# Mutating a minibinder against a bacterial cupin

The target is a bacterial Cupin 2 domain-containing protein, and the binder is a helical miniprotein of 81 residues.

Target sequence: MPDNGNLLDRLPPPGGDESFDTLFERAGTRIERIVSHGHASPPGFWYDQEQAEWVIVVQGEAVLAFADGERREMRAGDWVTIAPHRRHRVESTGPATVWLAVHVDS

Starting binder sequence: QPITVEELREMLEVMKKNKVPREFFESARNQVVEYLENNPGAKKEAIKLLKEFAKEGEKRIPEEFEEERKEVEELLKKVEQ

The two are predicted to dock like this:
């Protein structure tokens, strides 16, 4: 893995899959860049994961929905910590939305 | 409300058409487990779904999905007892 970079470089263009790039992974910690272009979670799908997640929108906008009914409208600079097994989904993303996600063992 | 088998099949179709992260595969597996817990007579369908999810995950990122593949194999052993 490279030891430096810029989150806003080499963004995949619209029209393809969401991009998931691991930037750092050691000892129960993984940091990834996510690039979305209008992508959303499929109907009925909820993320339910063992690791805690801290995620920030670096550029663009998104809406996260939680199974308990909470919705978070996120714009650049907004972050959230998601507890292990707290069910969530991506309701919407804007064009050229860049996220940084940190996954940590509990 | 409880996830349906049709929703689980939709997740599989997403994996066939799109790149998905590790957490998508992990989460889909967890929802298949929940489905089986809520529908104990549906073992055969749950086993089929788990195998299909593992196959699609392995096709996408085989080395990154090896741990998830091992977890699926262990779960299948438990279910088949």
């Amino acid at each position: 893995m490279p030891d430096n970079g810029n989150l806003l470089d080499r963004l995949p263009p619209p029209g393809g899959d969401e991009s998931f790039d691991t930037l750092f992974e050691r000892a129960g910690t993984r940091i990834e860049r996510i690039v979305s272009h209008g992508h959303a979670s499929p109907p009925g799908f909820w993320y339910d994961q063992e690791q805690a997640e801290w995620v920030i929108v670096v550029q663009g906008e998104a809406v996260l929905a939680f199974a308990d009914g909470e919705r978070r409208e996120m714009r650049a600079g907004d972050w959230v910590t998601i507890a292990p097994h707290r069910r969530h989904r991506v309701e919407s993303t804007g064009p050229a939305t860049v996220w940084l996600a940190v996954h940590v063992d509990s | 409300q409880p996830i349906t088998v049709e929703e689980l099949r939709e997740m599989l179709e997403v994996m066939k058409k799109n790149k998905v992260p590790r957490e998508f595969f992990e989460s889909a597996r967890n929802q298949v487990v929940e489905y089986l817990e809520n529908n104990p007579g549906a073992k055969k369908e749950a086993i089929k779904l788990l195998k299909e999810f593992a196959k699609e995950g392995e096709k996408r990122i085989p080395e990154e999905f090896e741990e998830e593949r091992k977890e699926v194999e262990e779960l299948l052993k438990k279910v088949e007892q």

Every structure and binding outcome here is a computer prediction, not a measurement.

The starting design lays its second helix along a target loop running from P42 to E50. Binder F24 rests on target P42 and F45, while binder S27 sits against target F45, Y47 and D48. Binder E26, S27, N30 and Q31 hydrogen-bond to the loop's backbone. Salt bridges flank this patch, joining binder R22, E23 and E34 to target E25, R30 and R87, respectively.

From the binder's first helix, E7, M11 and V14 touch target G44, F45 and P42. The binder loop between these helices meets target D17 and F20. Each variant is made from, and compared with, the best design so far, called the parent sequence.

1. As a result of S27E/Q31W, much of the predicted affinity toward the target is lost. In the parent, binder S27 and Q31 hydrogen-bond to the backbone of target D48 and W46. The variant cannot be placed reliably, so its contacts are unknown. Both new side chains are larger and may crowd the loop, and the glutamate would also bring negative charge near target D48.

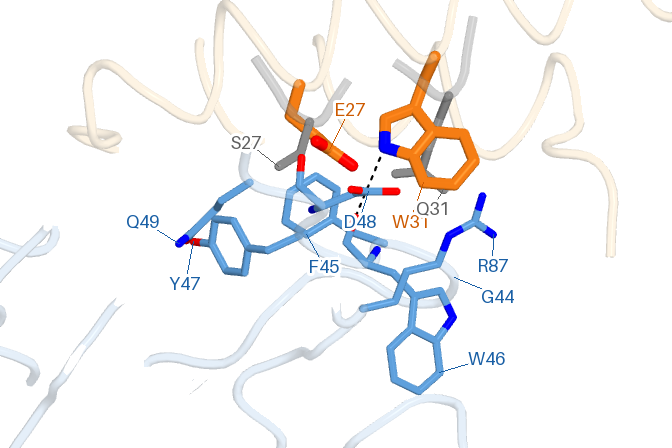
S27E and Q31W beside target F45, W46, Y47 and D48, with old side chains in gray, new ones in orange and target residues in blue. Only one of the repeated predictions is pictured each time, with dashes for its possible hydrogen bonds; the text goes by what most predictions agree on, which may be fewer bonds.

2. Predicted binding, given V20D/F24Q/Q31I, drops steeply. Binder V20 only grazes target F20 in the parent, but F24 covers target P42 and F45, and Q31 bonds to the loop's backbone. No dependable bound structure emerges for the variant. Replacing the phenyl ring with a polar amide is a plausible cause, though the three mutations cannot be separated.

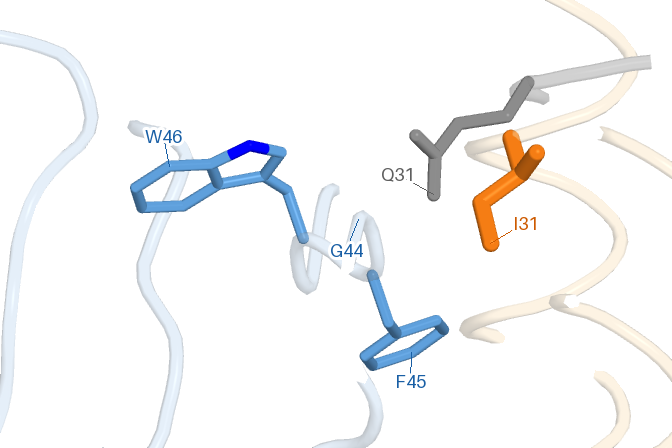
Q31I, overlaid on the parent's pose, near target G44, F45 and W46.

3. F24E/Q31N seems to hurt modelled binding badly. The binder's position becomes uncertain, leaving only the old contacts to reason from. Glutamate would put a charge against the nonpolar rings of target P42 and F45, where shedding its water is costly. Asparagine, one carbon shorter than glutamine, may not reach the backbone of target W46.

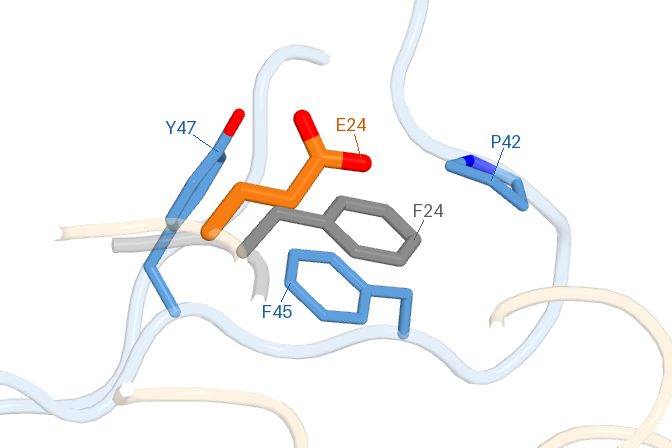
F24E with target P42, F45 and Y47.

4. With V14W/S27F, a large share of the expected affinity is lost. Binder V14 already touches target P42, and S27 already lies close against target F45, Y47 and D48. The variant finds no convincing fit. A hydrophobic ring helps only where there is room for it, and one or both of these sites probably lack that room.

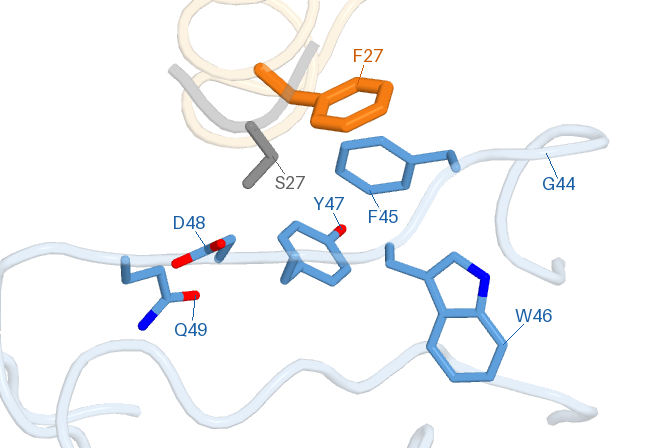
S27F beside the target loop from G44 to Q49.

5. Computed binding, given R22W/F24Y, falls sharply. Tryptophan cannot make the salt bridge that binder R22 forms with target E25, and tyrosine adds a hydroxyl to the ring that rests on target P42 and F45. Either could be costly, and without a trustworthy structure for the variant the blame stays unassigned.

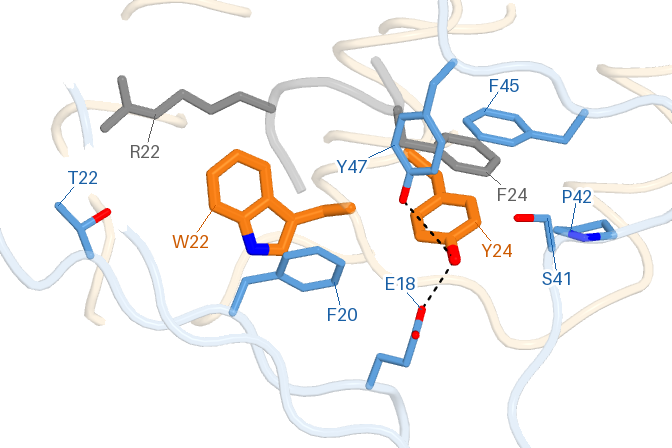
F24Y and R22W with target F20, T22, P42, F45 and Y47.

6. K19N/P21V seems to do serious harm to predicted binding. Locally, little changes: binder N19 keeps the backbone hydrogen bond to target D17, and V21 touches target F20 as the proline does. Binder F24, however, loses its contact with target P42. Proline restricts the backbone, so it may help set the position of the helix that follows.

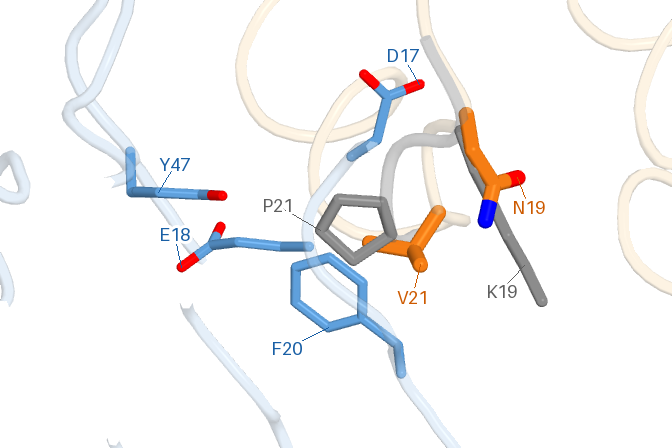
K19N and P21V near target D17, E18, F20 and Y47.

7. As a result of K19G/F24R, modelled affinity is greatly reduced. Binder R24 forms salt bridges with target D17 and E18 and lies against F20, F45 and Y47. It gives up the phenylalanine's contact with target P42, however, and binder G19 no longer bonds to target D17. The new charge pairs apparently do not repay the lost ring, a more flexible loop, or both.

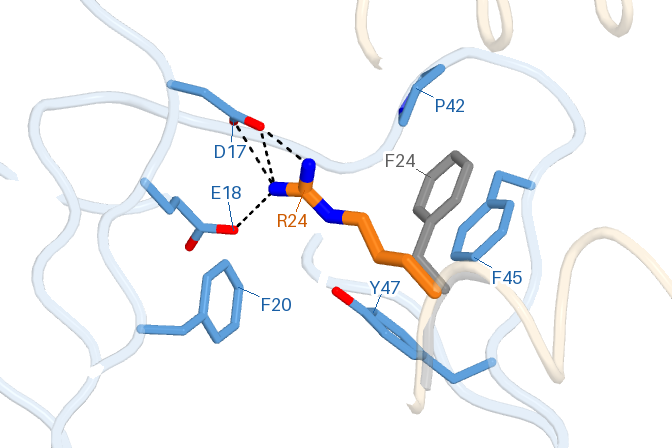
F24R among target D17, E18, F20, P42, F45 and Y47.

8. Predicted binding, given N30V/I61M, rises markedly. Binder position 30 trades a hydrogen bond to the backbone of target D48 for packing against the same residue, while position 61 has no lasting target contact before or after. That makes valine the likelier contributor, perhaps because a hydrogen bond that competes with water is worth less here than a close fit. Both mutations enter the parent sequence.

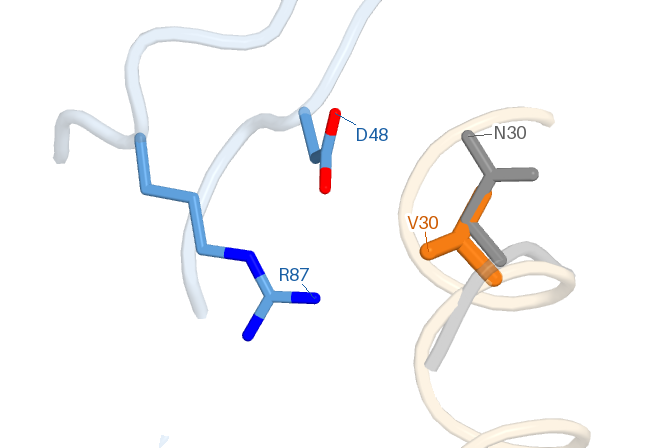
N30V with target D48 and R87.

9. V30N/E64F seems to hurt computed binding. The restored asparagine recovers its backbone hydrogen bond to target D48 in place of the valine's packing, and binder position 64 loses a faint contact with target T22. Since M61 is still present, this supports the case for valine at 30, although E64F may share in the decline.

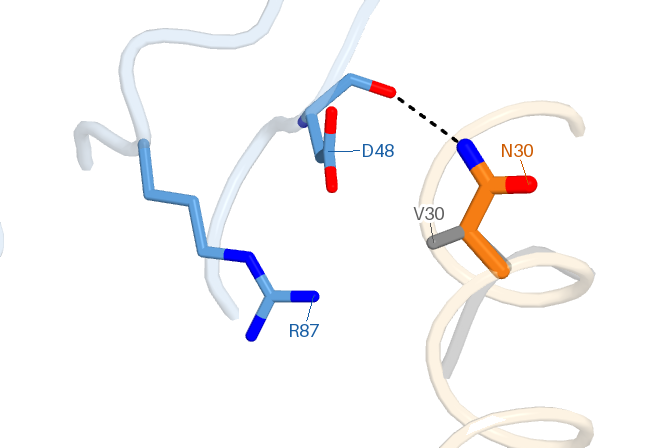
V30N with target D48 and R87.

10. Following M11Q/F24N/E34R, much predicted affinity is lost, and no reliable pose remains. In the parent, binder M11 touches target F45, F24 spans target P42, F45 and Y47, and E34 pairs with target R87. The variant makes two nonpolar contacts polar and would set one arginine against another, so each mutation offers a possible explanation.

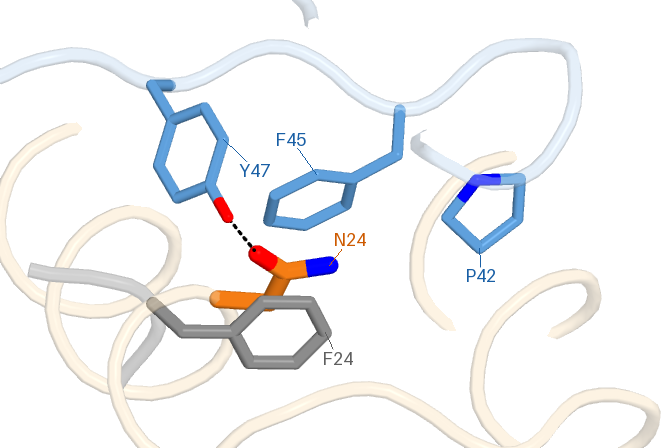
F24N beside target P42, F45 and Y47.

11. Modelled binding, given M11I/Q31L, rises. Binder I11 keeps the methionine's contact with target F45. Binder L31 now rests on that ring too, giving up the glutamine's hydrogen bonds to the backbone of target G44 and W46. Surrounding F45 with nonpolar side chains plausibly outweighs those bonds. The earlier tryptophan and isoleucine at 31 differ in shape and come with other mutations, so they are not direct comparisons. Both new mutations are carried forward.

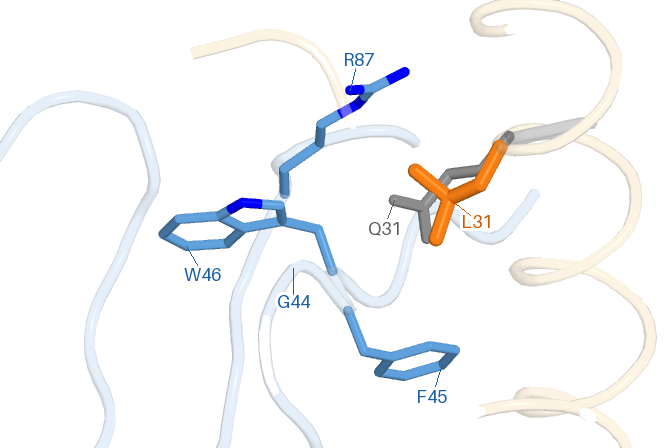
Q31L with target G44, F45, W46 and R87.

12. E7S/P21Y seems to weaken predicted binding severely. In the parent, binder E7 lies against target P43 and G44, and P21 against target F20 and Y47. The variant has no well-defined placement. Serine may be too short to reach the target loop, while tyrosine both adds bulk and removes the proline's backbone restraint.

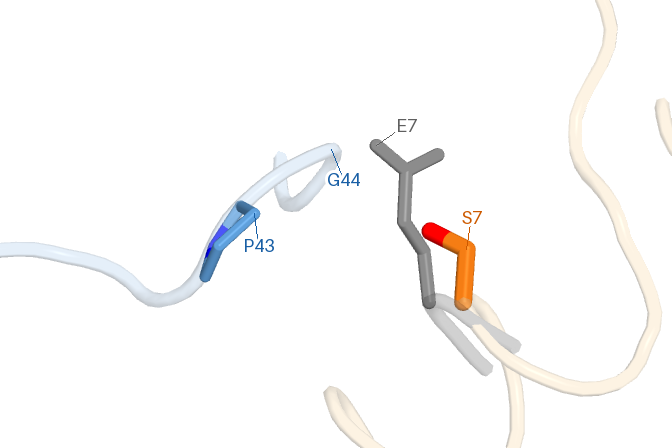
E7S, overlaid on the parent's pose, near target P43 and G44.

13. As a result of I11M/E23R, computed affinity suffers a large loss. Binder E23 pairs with target R30 but also sits near the like-charged target E32. Arginine pairs with E32 instead and hydrogen-bonds to target Q49, giving up R30 and H103. The binder shifts: its M11 leaves target F45, its E7 leaves P43 and G44, and its R22 loses E25. New contacts with target D48 and R87 do not appear to compensate. Relieving one repulsion may unsettle a whole interface.

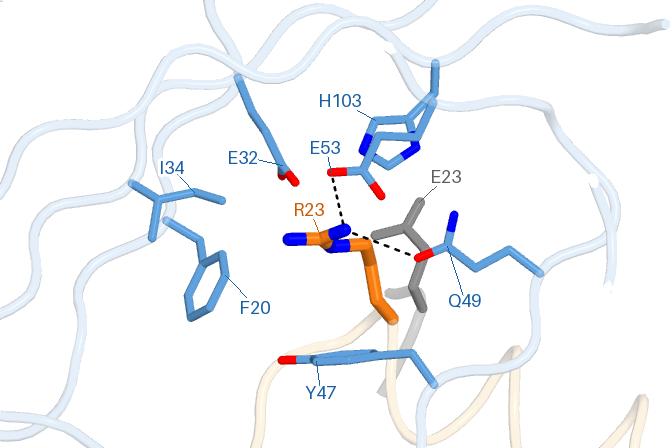
E23R among target F20, E32, Y47, Q49 and H103.

14. Expected binding, given I11M/P21K/E23Q, drops a long way. Binder Q23 touches target F20 and Y47 but, being neutral, cannot form the salt bridge with target R30. Binder K21 keeps target F20 and loses Y47. Binder M11 stays on target F45, yet L31 comes off that ring and E7 off target P43. As with the previous variant, this suggests that the negative charge at 23 matters, though both also undo I11.

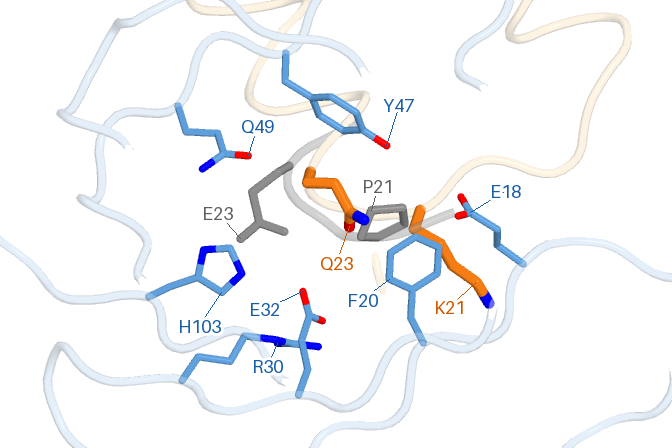
E23Q and P21K with target F20, R30, E32, Y47, Q49 and H103.

15. E10V/L31V seems very damaging to modelled binding. In the parent, binder E10 touches target P43 and L31 touches target F45, whereas the variant cannot be positioned with confidence. Valine is shorter than leucine and may not reach the ring. It also branches close to the backbone, which tends to suit a helix less well than either residue it replaces.

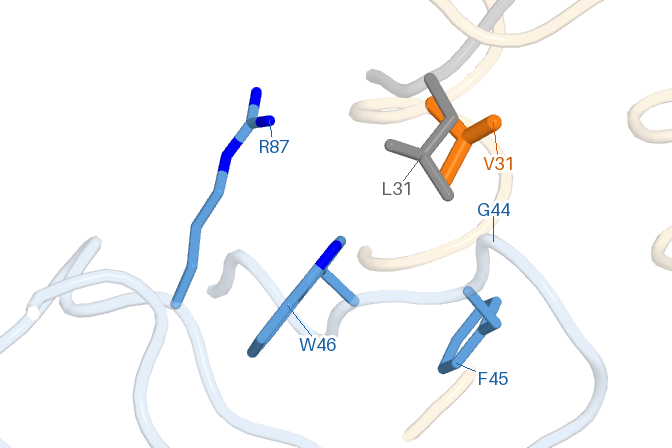
L31V, overlaid on the parent's pose, near target G44, F45, W46 and R87.

16. With E7D/S27G, predicted affinity declines. The shorter binder D7 keeps its contact with target G44 but no longer reaches P43. Binder G27 loses the serine's packing on target F45 and Y47 and its hydrogen bond to the D48 backbone, leaving only light contact with the loop. Either loss could account for the result.

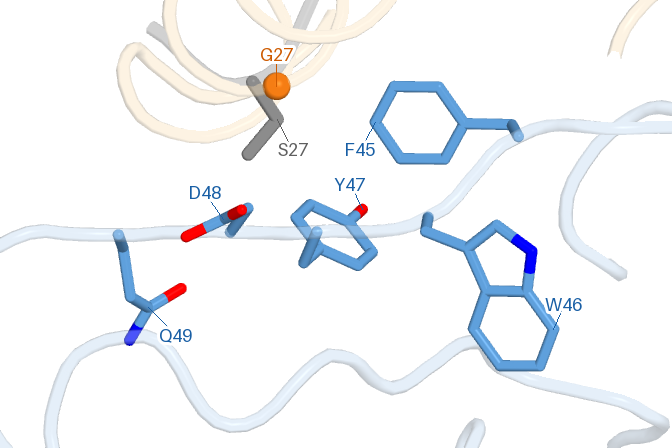
S27G beside target F45, W46, Y47, D48 and Q49.

17. Computed binding, given N18K/S27G/R69K, rises. Binder K18 only brushes target D17, as the asparagine does, and position 69 makes no sustained target contact. Binder G27 again just skims the loop, and E7 loses target G44. These contacts do not explain the gain. They do show that the serine's hydrogen bond is dispensable in this setting, which casts some suspicion on E7D in the previous variant. All three mutations join the parent sequence.

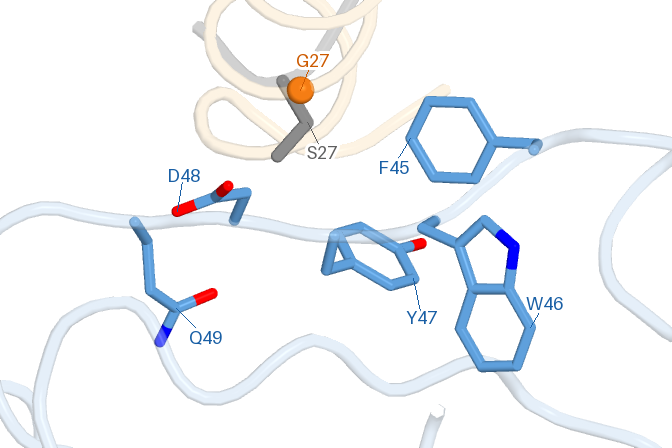
S27G with the target loop from F45 to Q49.

18. E10Y/E64L seems to hurt predicted binding greatly. Binder E10 has no consistent target contact in this parent, whereas Y10 lies against target P42 and P43. Binder L64 loses the glutamate's slight contact with target T22. So large a decline is not evident from these changes, a reminder that added contact need not improve a design.

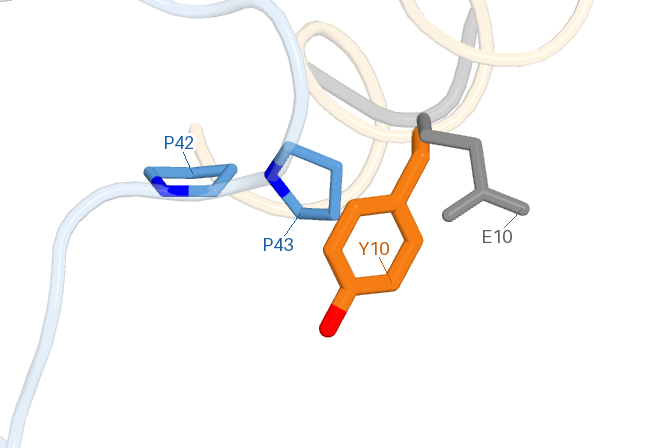
E10Y with target P42 and P43.

The best design overall is variant 17, which carries M11I/N18K/S27G/N30V/Q31L/I61M/R69K relative to the start. It is predicted to bind far better than the starting design, and its interface is modelled with confidence.

Final binder sequence: QPITVEELREILEVMKKKKVPREFFEGARVLVVEYLENNPGAKKEAIKLLKEFAKEGEKRMPEEFEEEKKEVEELLKKVEQ

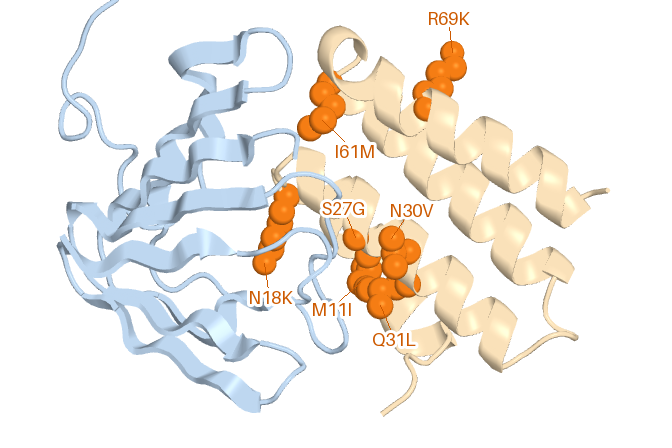
The whole final complex, with the target in pale blue, the binder in pale orange and the side chains that differ from the start as orange spheres.

The predictions favor a binder that fits nonpolar side chains closely around target P42, F45 and Y47. Binder F24 spans all three, supported by V14 on P42, I11 and L31 on F45, and P21 on target F20 and Y47. Valine at binder position 30 appears to suit target D48 better than asparagine does. Position 27 looks best kept small, as serine or glycine. Because every variant changes several residues, these preferences are inferences.

Around that patch, the predictions favor keeping the salt bridges from binder R22, E23 and E34 to target E25, R30 and R87, along with a side chain at binder position 7 long enough to reach target P43. They argue against polar or charged replacements for binder F24, bulk at 14 or 27, removing the proline at 21, and neutralizing or reversing the charge at 23.